Scientist: The site on this bacterial GTP-binding protein mixes greasy side chains with charged and polar ones. How does a binder cover the former while paying for any water it strips from the latter?

The target sequence, possibly a single domain of the protein, is: MQIDHHDLAHEFPEHKDRIHTLKMENKHFANLFNKYHTINNEIEQAEKNDLPISDEHAETLKKQRLELKDQLYAMLIS

The starting design, a 71-residue minibinder, is: MLSEEELKKKLKAELEEAVKGVDEKSKKIAVLDFIVKNMGVDPSVMREVIKEYGGLLSEEILEIFLPEPNQ

Predicted complex (target, then binder):
């Protein structure tokens, strides 16, 4: 059994099974989840490797990451 | 409302400005940021706009942010 490597399950461990179920059953959730994971991975890689990115680009992506996280959480508790 | 061709031309000019002077290692982030800022644009239009930077983003990322309709 392979566990996904995204941060969302670690942030909401009480919703771990529901996250997995919604990814498989709900295309909108899966789309939001994949966008969240991709953006977070790019931010983490840039920080890990000290890539020279502008503060503006980093801020925009971090804002989008937060917006996606809020949308995903709203679906988890609905 | 702009025609599709006028929209592509406008977005290409805006993208050129967004990546102007950006370091090669950081262009991936700049292009992703551009896509995120313009998520209301039809994915097929945006794919055409970013075509010159196609090597910067993986096809997996492109399918996530700019899904093509099934054919």
């Amino acid at each position: 059994m392979q566990i996904d490597h995204h941060d969302l399950a670690h942030e909401f461990p009480e919703h771990k099974d529901r996250i997995h179920t919604l990814k498989m059953e709900n295309k909108h959730f899966a789309n939001l989840f994949n966008k969240y994971h991709t953006i977070n991975n790019e931010i983490e890689q840039a920080e890990k490797n000290d890539l020279p990115i502008s503060d503006e680009h980093a801020e925009t992506l971090k804002k989008q990451r937060l917006e996606l996280k809020d949308q995903l959480y709203a679906m988890l508790i609905s | 409302m702009l025609s599709e061709e006028e929209l592509k031309k406008k977005l290409k000019a805006e993208l050129e400005e967004a990546v102007k002077g950006v370091d090669e290692k950081s262009k991936k982030i700049a292009v992703l940021d551009f896509i995120v800022k313009n998520m209301g644009v039809d994915p097929s239009v945006m794919r055409e706009v970013i075509k010159e930077y196609g090597g910067l983003l993986s096809e997996e990322i492109l399918e996530i942010f700019l899904p093509e309709p099934n054919q």

Colleague: We can compare variants one step at a time with the incumbent, the best design so far. The structures are computed rather than measured, so every effect on binding is a prediction. Substitutions are always in the binder.

Scientist: The first step is D23P+K25S. Loop residue D23 grazes target P52, and K25, in helix 2, rests against target L51. What happens?

Colleague: The modelled interface improves, and this becomes the incumbent. P23 settles against target P52, while S25 only brushes target L51 and P52. Proline may offer a better nonpolar partner and steady the loop, though neither substitution is tested alone.

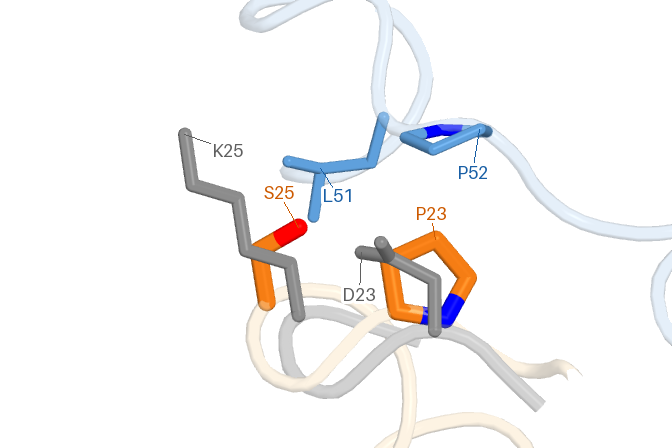
D23P+K25S is shown beside target L51 and P52, with old side chains gray, new ones orange and target residues blue. Only one of the repeated predictions is pictured each time, with dashes for its possible hydrogen bonds; the description keeps to bonds found in a majority of the models.

Scientist: What about A18N+V36Y? A18, in helix 1, makes a backbone hydrogen bond to target H57, and V36, in helix 2, touches target Q64.

Colleague: That ranks far lower, and the binder has no reliable placement on the target. Tyrosine may be too bulky for valine's space, but the asparagine could also be responsible.

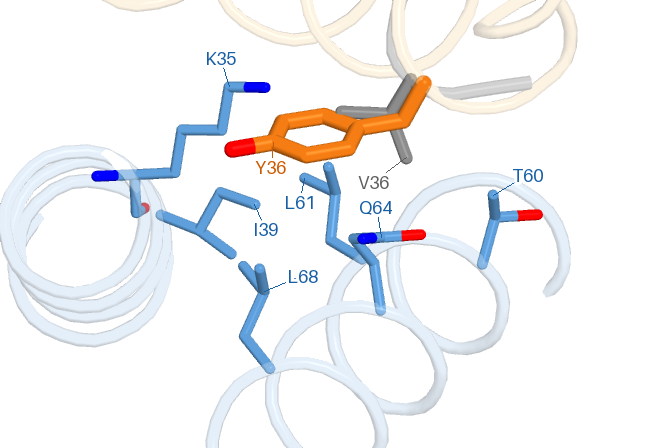
V36Y is overlaid on the earlier pose, near target T60, L61 and Q64.

Scientist: In K37V+I64T, helix 2's K37 starts out salt-bridged to target E56 and touching T60. Binder I64, in helix 4, lies against target N34 and K35.

Colleague: The modelled interface deteriorates sharply, leaving the docking uncertain. Valine cannot keep the salt bridge, and threonine offers less hydrocarbon than isoleucine. Either loss might matter.

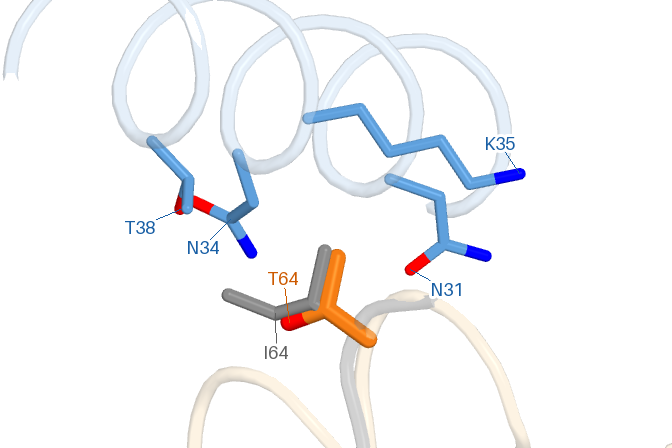
I64T appears with target N31, N34, K35 and T38.

Scientist: How does S26V+K28R fare? Both sit in helix 2, where S26 hydrogen-bonds to the backbone of target P52, and K28 lies along target E42 in a salt bridge.

Colleague: It ranks much lower, with no dependable bound arrangement. Valine lacks the hydroxyl for that hydrogen bond, while arginine keeps the charge but alters its reach and shape. The missing hydroxyl is a plausible cause, though the pair cannot establish it.

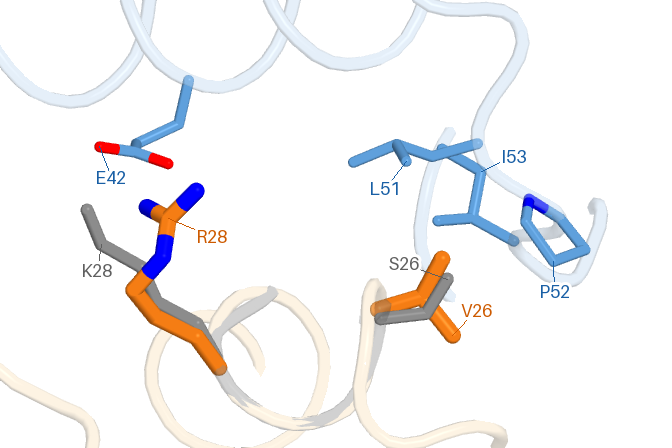
S26V+K28R is superimposed on the earlier pose beside target E42, L51, P52 and I53.

Scientist: S26M+F65L changes that serine again, along with helix 4's F65, which contacts target K35, T38 and I39.

Colleague: This falls far below the incumbent, and its position on the target is unresolved. Methionine cannot reproduce serine's bond to the target backbone, and leucine lacks the broad aromatic face. Both could contribute.

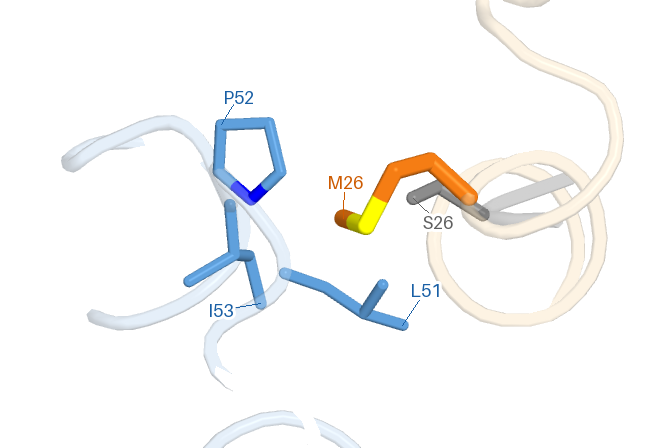
S26M is drawn beside target L51, P52 and I53.

Scientist: What does V36A do by itself, given the valine's contact with target Q64?

Colleague: The design ranks lower. A36 hardly reaches target L61 and Q64, which suggests that valine's extra carbons help span the gap between the helices.

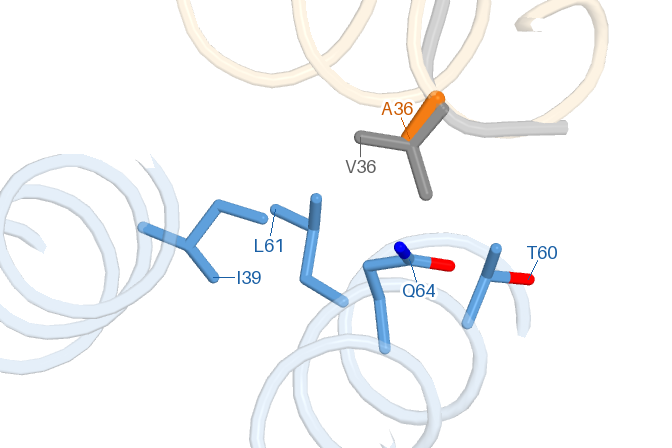
V36A is shown with target I39, T60, L61 and Q64.

Scientist: And L32E? That leucine, in helix 2, leans on target E42.

Colleague: The modelled interface deteriorates badly, and no trustworthy fit emerges. The likely trouble is that a charged group replaces hydrocarbon in the interface, here next to an acidic target residue.

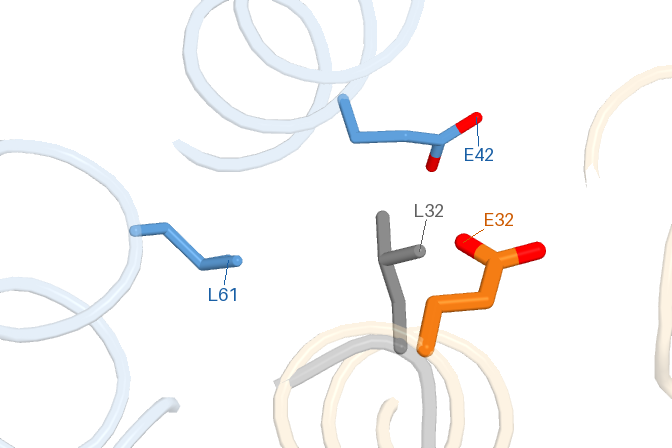
L32E is laid onto the earlier pose beside target E42 and L61.

Scientist: I61Q+I64Y changes helix 4, where I61 meets target T38 and I64 meets target N34 and K35.

Colleague: It ranks far lower, without a well-defined complex. Glutamine adds polarity and tyrosine adds bulk, so either may spoil the fit against the target helix.

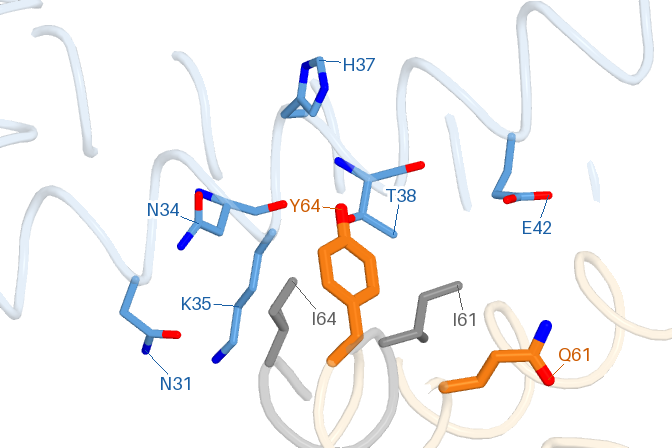
I61Q+I64Y is overlaid on the earlier pose near target N34, K35, T38 and E42.

Scientist: Suppose the same isoleucines, with the same partners, become I61E+I64Y.

Colleague: Again the ranking drops steeply and the placement is uncertain. Glutamate could be unwelcome near target E42, but both variants carry the tyrosine, so position 61 cannot be singled out.

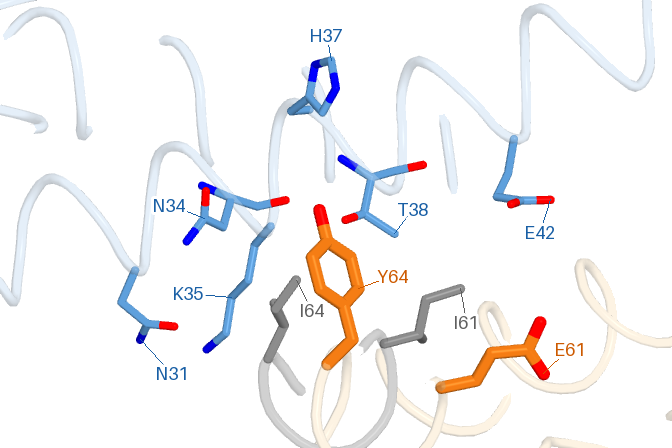
I61E+I64Y is superimposed on the earlier pose near target N34, K35, T38 and E42.

Scientist: K28I+K37M replaces the lysines that pair with target E42 and E56, respectively. What follows?

Colleague: A large deterioration of the modelled interface, with no credible docking. Both replacements keep hydrocarbon but give up positive charge, so attraction to the target's acidic residues probably matters at one or both positions.

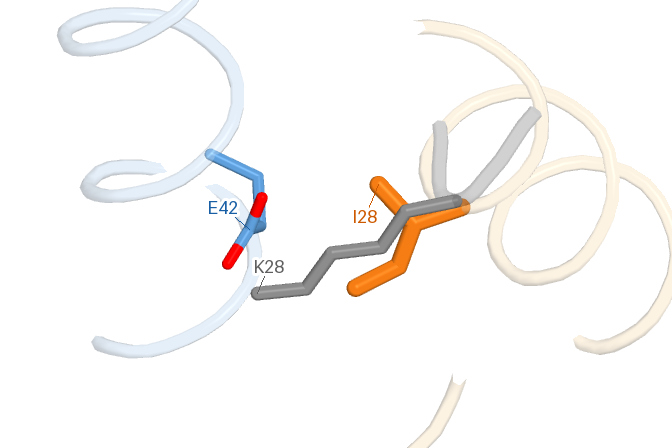
K28I is placed on the earlier pose beside target E42.

Scientist: L32R puts a positive charge where leucine touches target E42. How does that compare?

Colleague: It ranks far lower, and the binder finds no convincing seat. Since both charges fare poorly here, repulsion alone is an unlikely explanation. Position 32 seems to need leucine's nonpolar shape, even beside an acid.

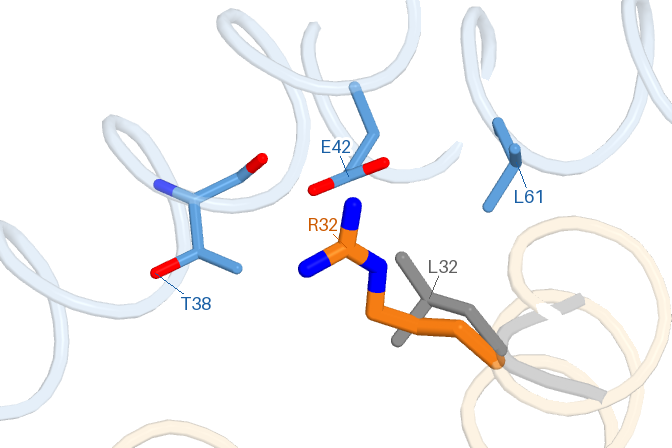
L32R is overlaid on the earlier pose with target T38, E42 and L61.

Scientist: What about A30L, in helix 2, where alanine touches target H57?

Colleague: The ranking is essentially unchanged, so the incumbent keeps alanine. L30 touches the same histidine. There appears to be room for a larger side chain, but little to gain from it.

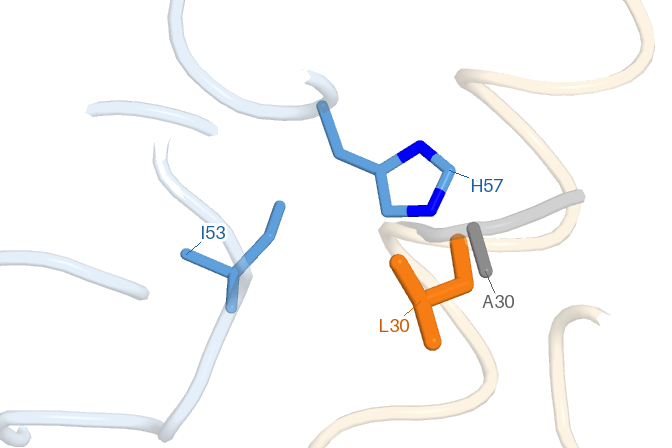
A30L appears beside target I53 and H57.

Scientist: I64F puts an aromatic ring where isoleucine lies against target N34 and K35. Where does it rank?

Colleague: Much lower, with the binder's placement in doubt. Phenylalanine is also nonpolar, so greasiness alone seems insufficient. A flat, wide ring probably fits this surface less well than a compact, branched side chain.

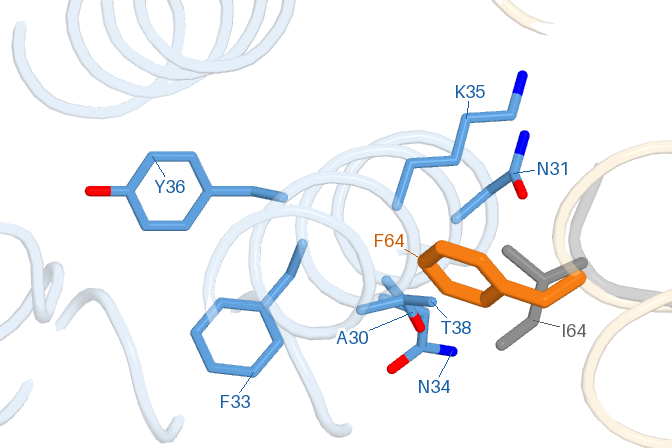
I64F is laid onto the earlier pose near target N31, N34, K35 and T38.

Scientist: S25K+M39D restores the original lysine where S25 skims target L51 and P52. It also replaces a loop methionine that rests on target K35.

Colleague: This ranks higher and becomes the incumbent, now carrying D23P+M39D relative to the start. K25 lies against target L51 again, while D39 has no persistent target contact. The restored packing may help, or aspartate may act indirectly, in a way the contacts don't explain. Evidently a higher rank does not depend on keeping S25.

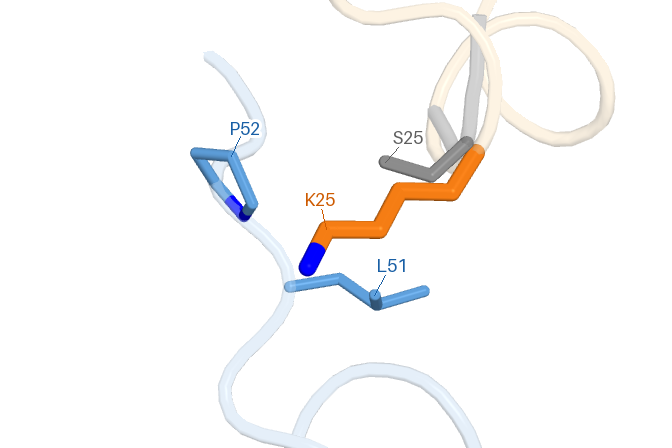
S25K is shown with target L51 and P52.

Scientist: On that background, what does I64Y do alone at the contact with target N34 and K35?

Colleague: The modelled interface deteriorates greatly, and the bound geometry is unreliable. Tyrosine is enough to cause the drop here, perhaps because its ring fits as poorly as phenylalanine's. It could therefore account for the earlier paired results, leaving the tolerance of position 61 open.

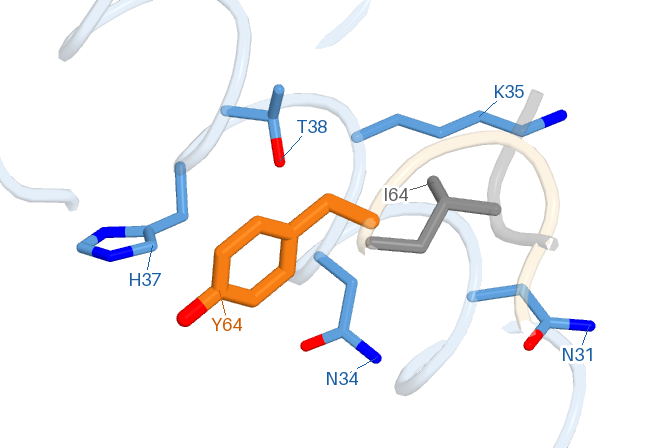
I64Y appears with target N31, N34, K35, H37 and T38.

Scientist: Then take D33A. In helix 2, D33 hydrogen-bonds to target H57 and T60, and sits against both of them and target L61.

Colleague: It ranks far higher and is carried forward. A33 keeps contact with target H57 and L61 without those hydrogen bonds. Binder V36 gains contact with target L61, while binder A30 loses target H57 and binder K37 loses target T60. Burying a carboxylate beside leucine probably costs more in lost hydration than the hydrogen bonds repay. Alanine avoids that cost and may let the helices settle differently.

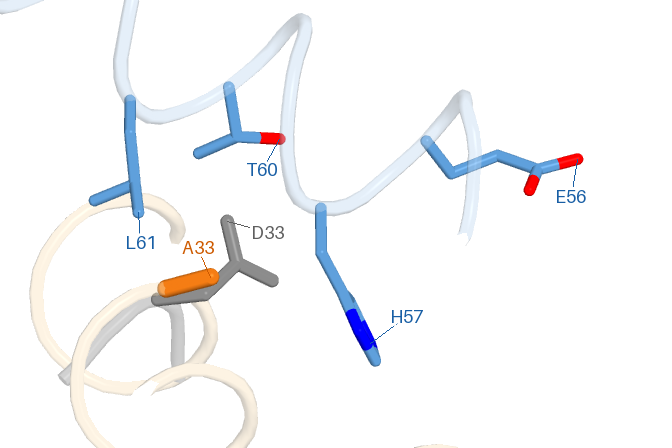
D33A is drawn with target E56, H57, T60 and L61.

Scientist: How about S26K+I29D? S26 has its hydrogen bond to the backbone of target P52, and I29, also in helix 2, nestles among target E42, I53 and L61.

Colleague: The modelled interface deteriorates severely, with no clear way for the proteins to meet. Aspartate would put a negative charge beside two nonpolar residues and an acid, while lysine is probably too long to mimic serine's bond. Either substitution could explain the result.

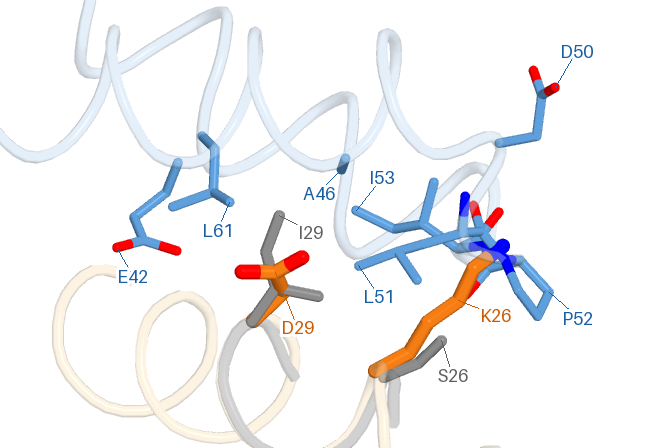
S26K+I29D is overlaid on the earlier pose near target E42, P52, I53 and L61.

Scientist: K28N+A33M changes the lysine salt-bridged to target E42 and the alanine touching target H57 and L61. What happens?

Colleague: It ranks far lower. N28 scarcely reaches target E42 and makes no salt bridge, while M33 contacts target H57, T60 and L61. Binder K37 regains target T60, but binder I29 loses target E42, and binder L32 and V36 both lose target L61. Methionine may wedge the helices apart, though its effect cannot be separated from the lost charge.

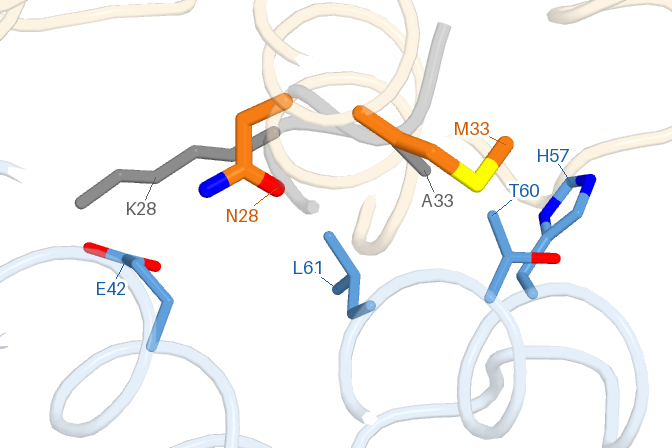
K28N+A33M is shown with target E42, H57, T60 and L61.

Scientist: Which design is best overall?

Colleague: The one carrying D23P+D33A+M39D. It ranks far above the start, and its interface is predicted with confidence.

Its sequence is: MLSEEELKKKLKAELEEAVKGVPEKSKKIAVLAFIVKNDGVDPSVMREVIKEYGGLLSEEILEIFLPEPNQ

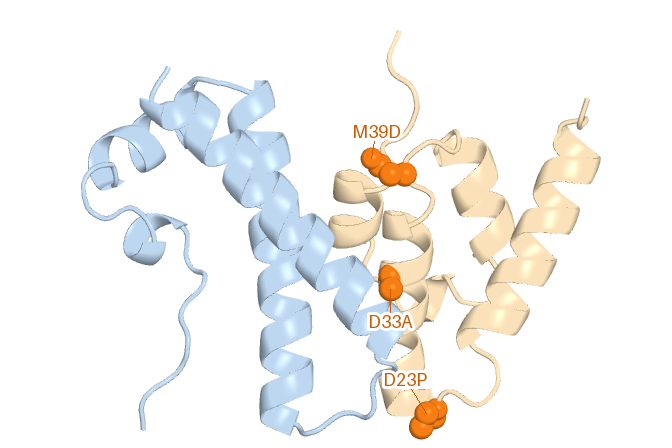
The whole final complex shows the target in pale blue and the binder in pale orange, with side chains that differ from the start as orange spheres.

Scientist: So what does this target want from a binder?

Colleague: The predictions favor a closely fitted nonpolar face on helix 2, with binder I29, L32, A33 and V36 gathered around target L61. The clearest gain comes from alanine in place of aspartate at 33, even at the cost of hydrogen bonds. Position 32 prefers leucine to either charge, and 36 prefers valine to alanine. On helix 4, binder I61, I64 and F65 cover target N34, K35, T38 and I39, with the firmest evidence for isoleucine at 64.

Around that core, the favored design keeps binder P23 and K25 against the target loop at L51 and P52, binder S26 bonded to that loop's backbone, and binder K28 paired with target E42. Those preferences are less certain because they come from paired substitutions. The predictions argue against charge at 32, aspartate at 33 and aromatic rings at 64, and more tentatively against large side chains at 33 and 36.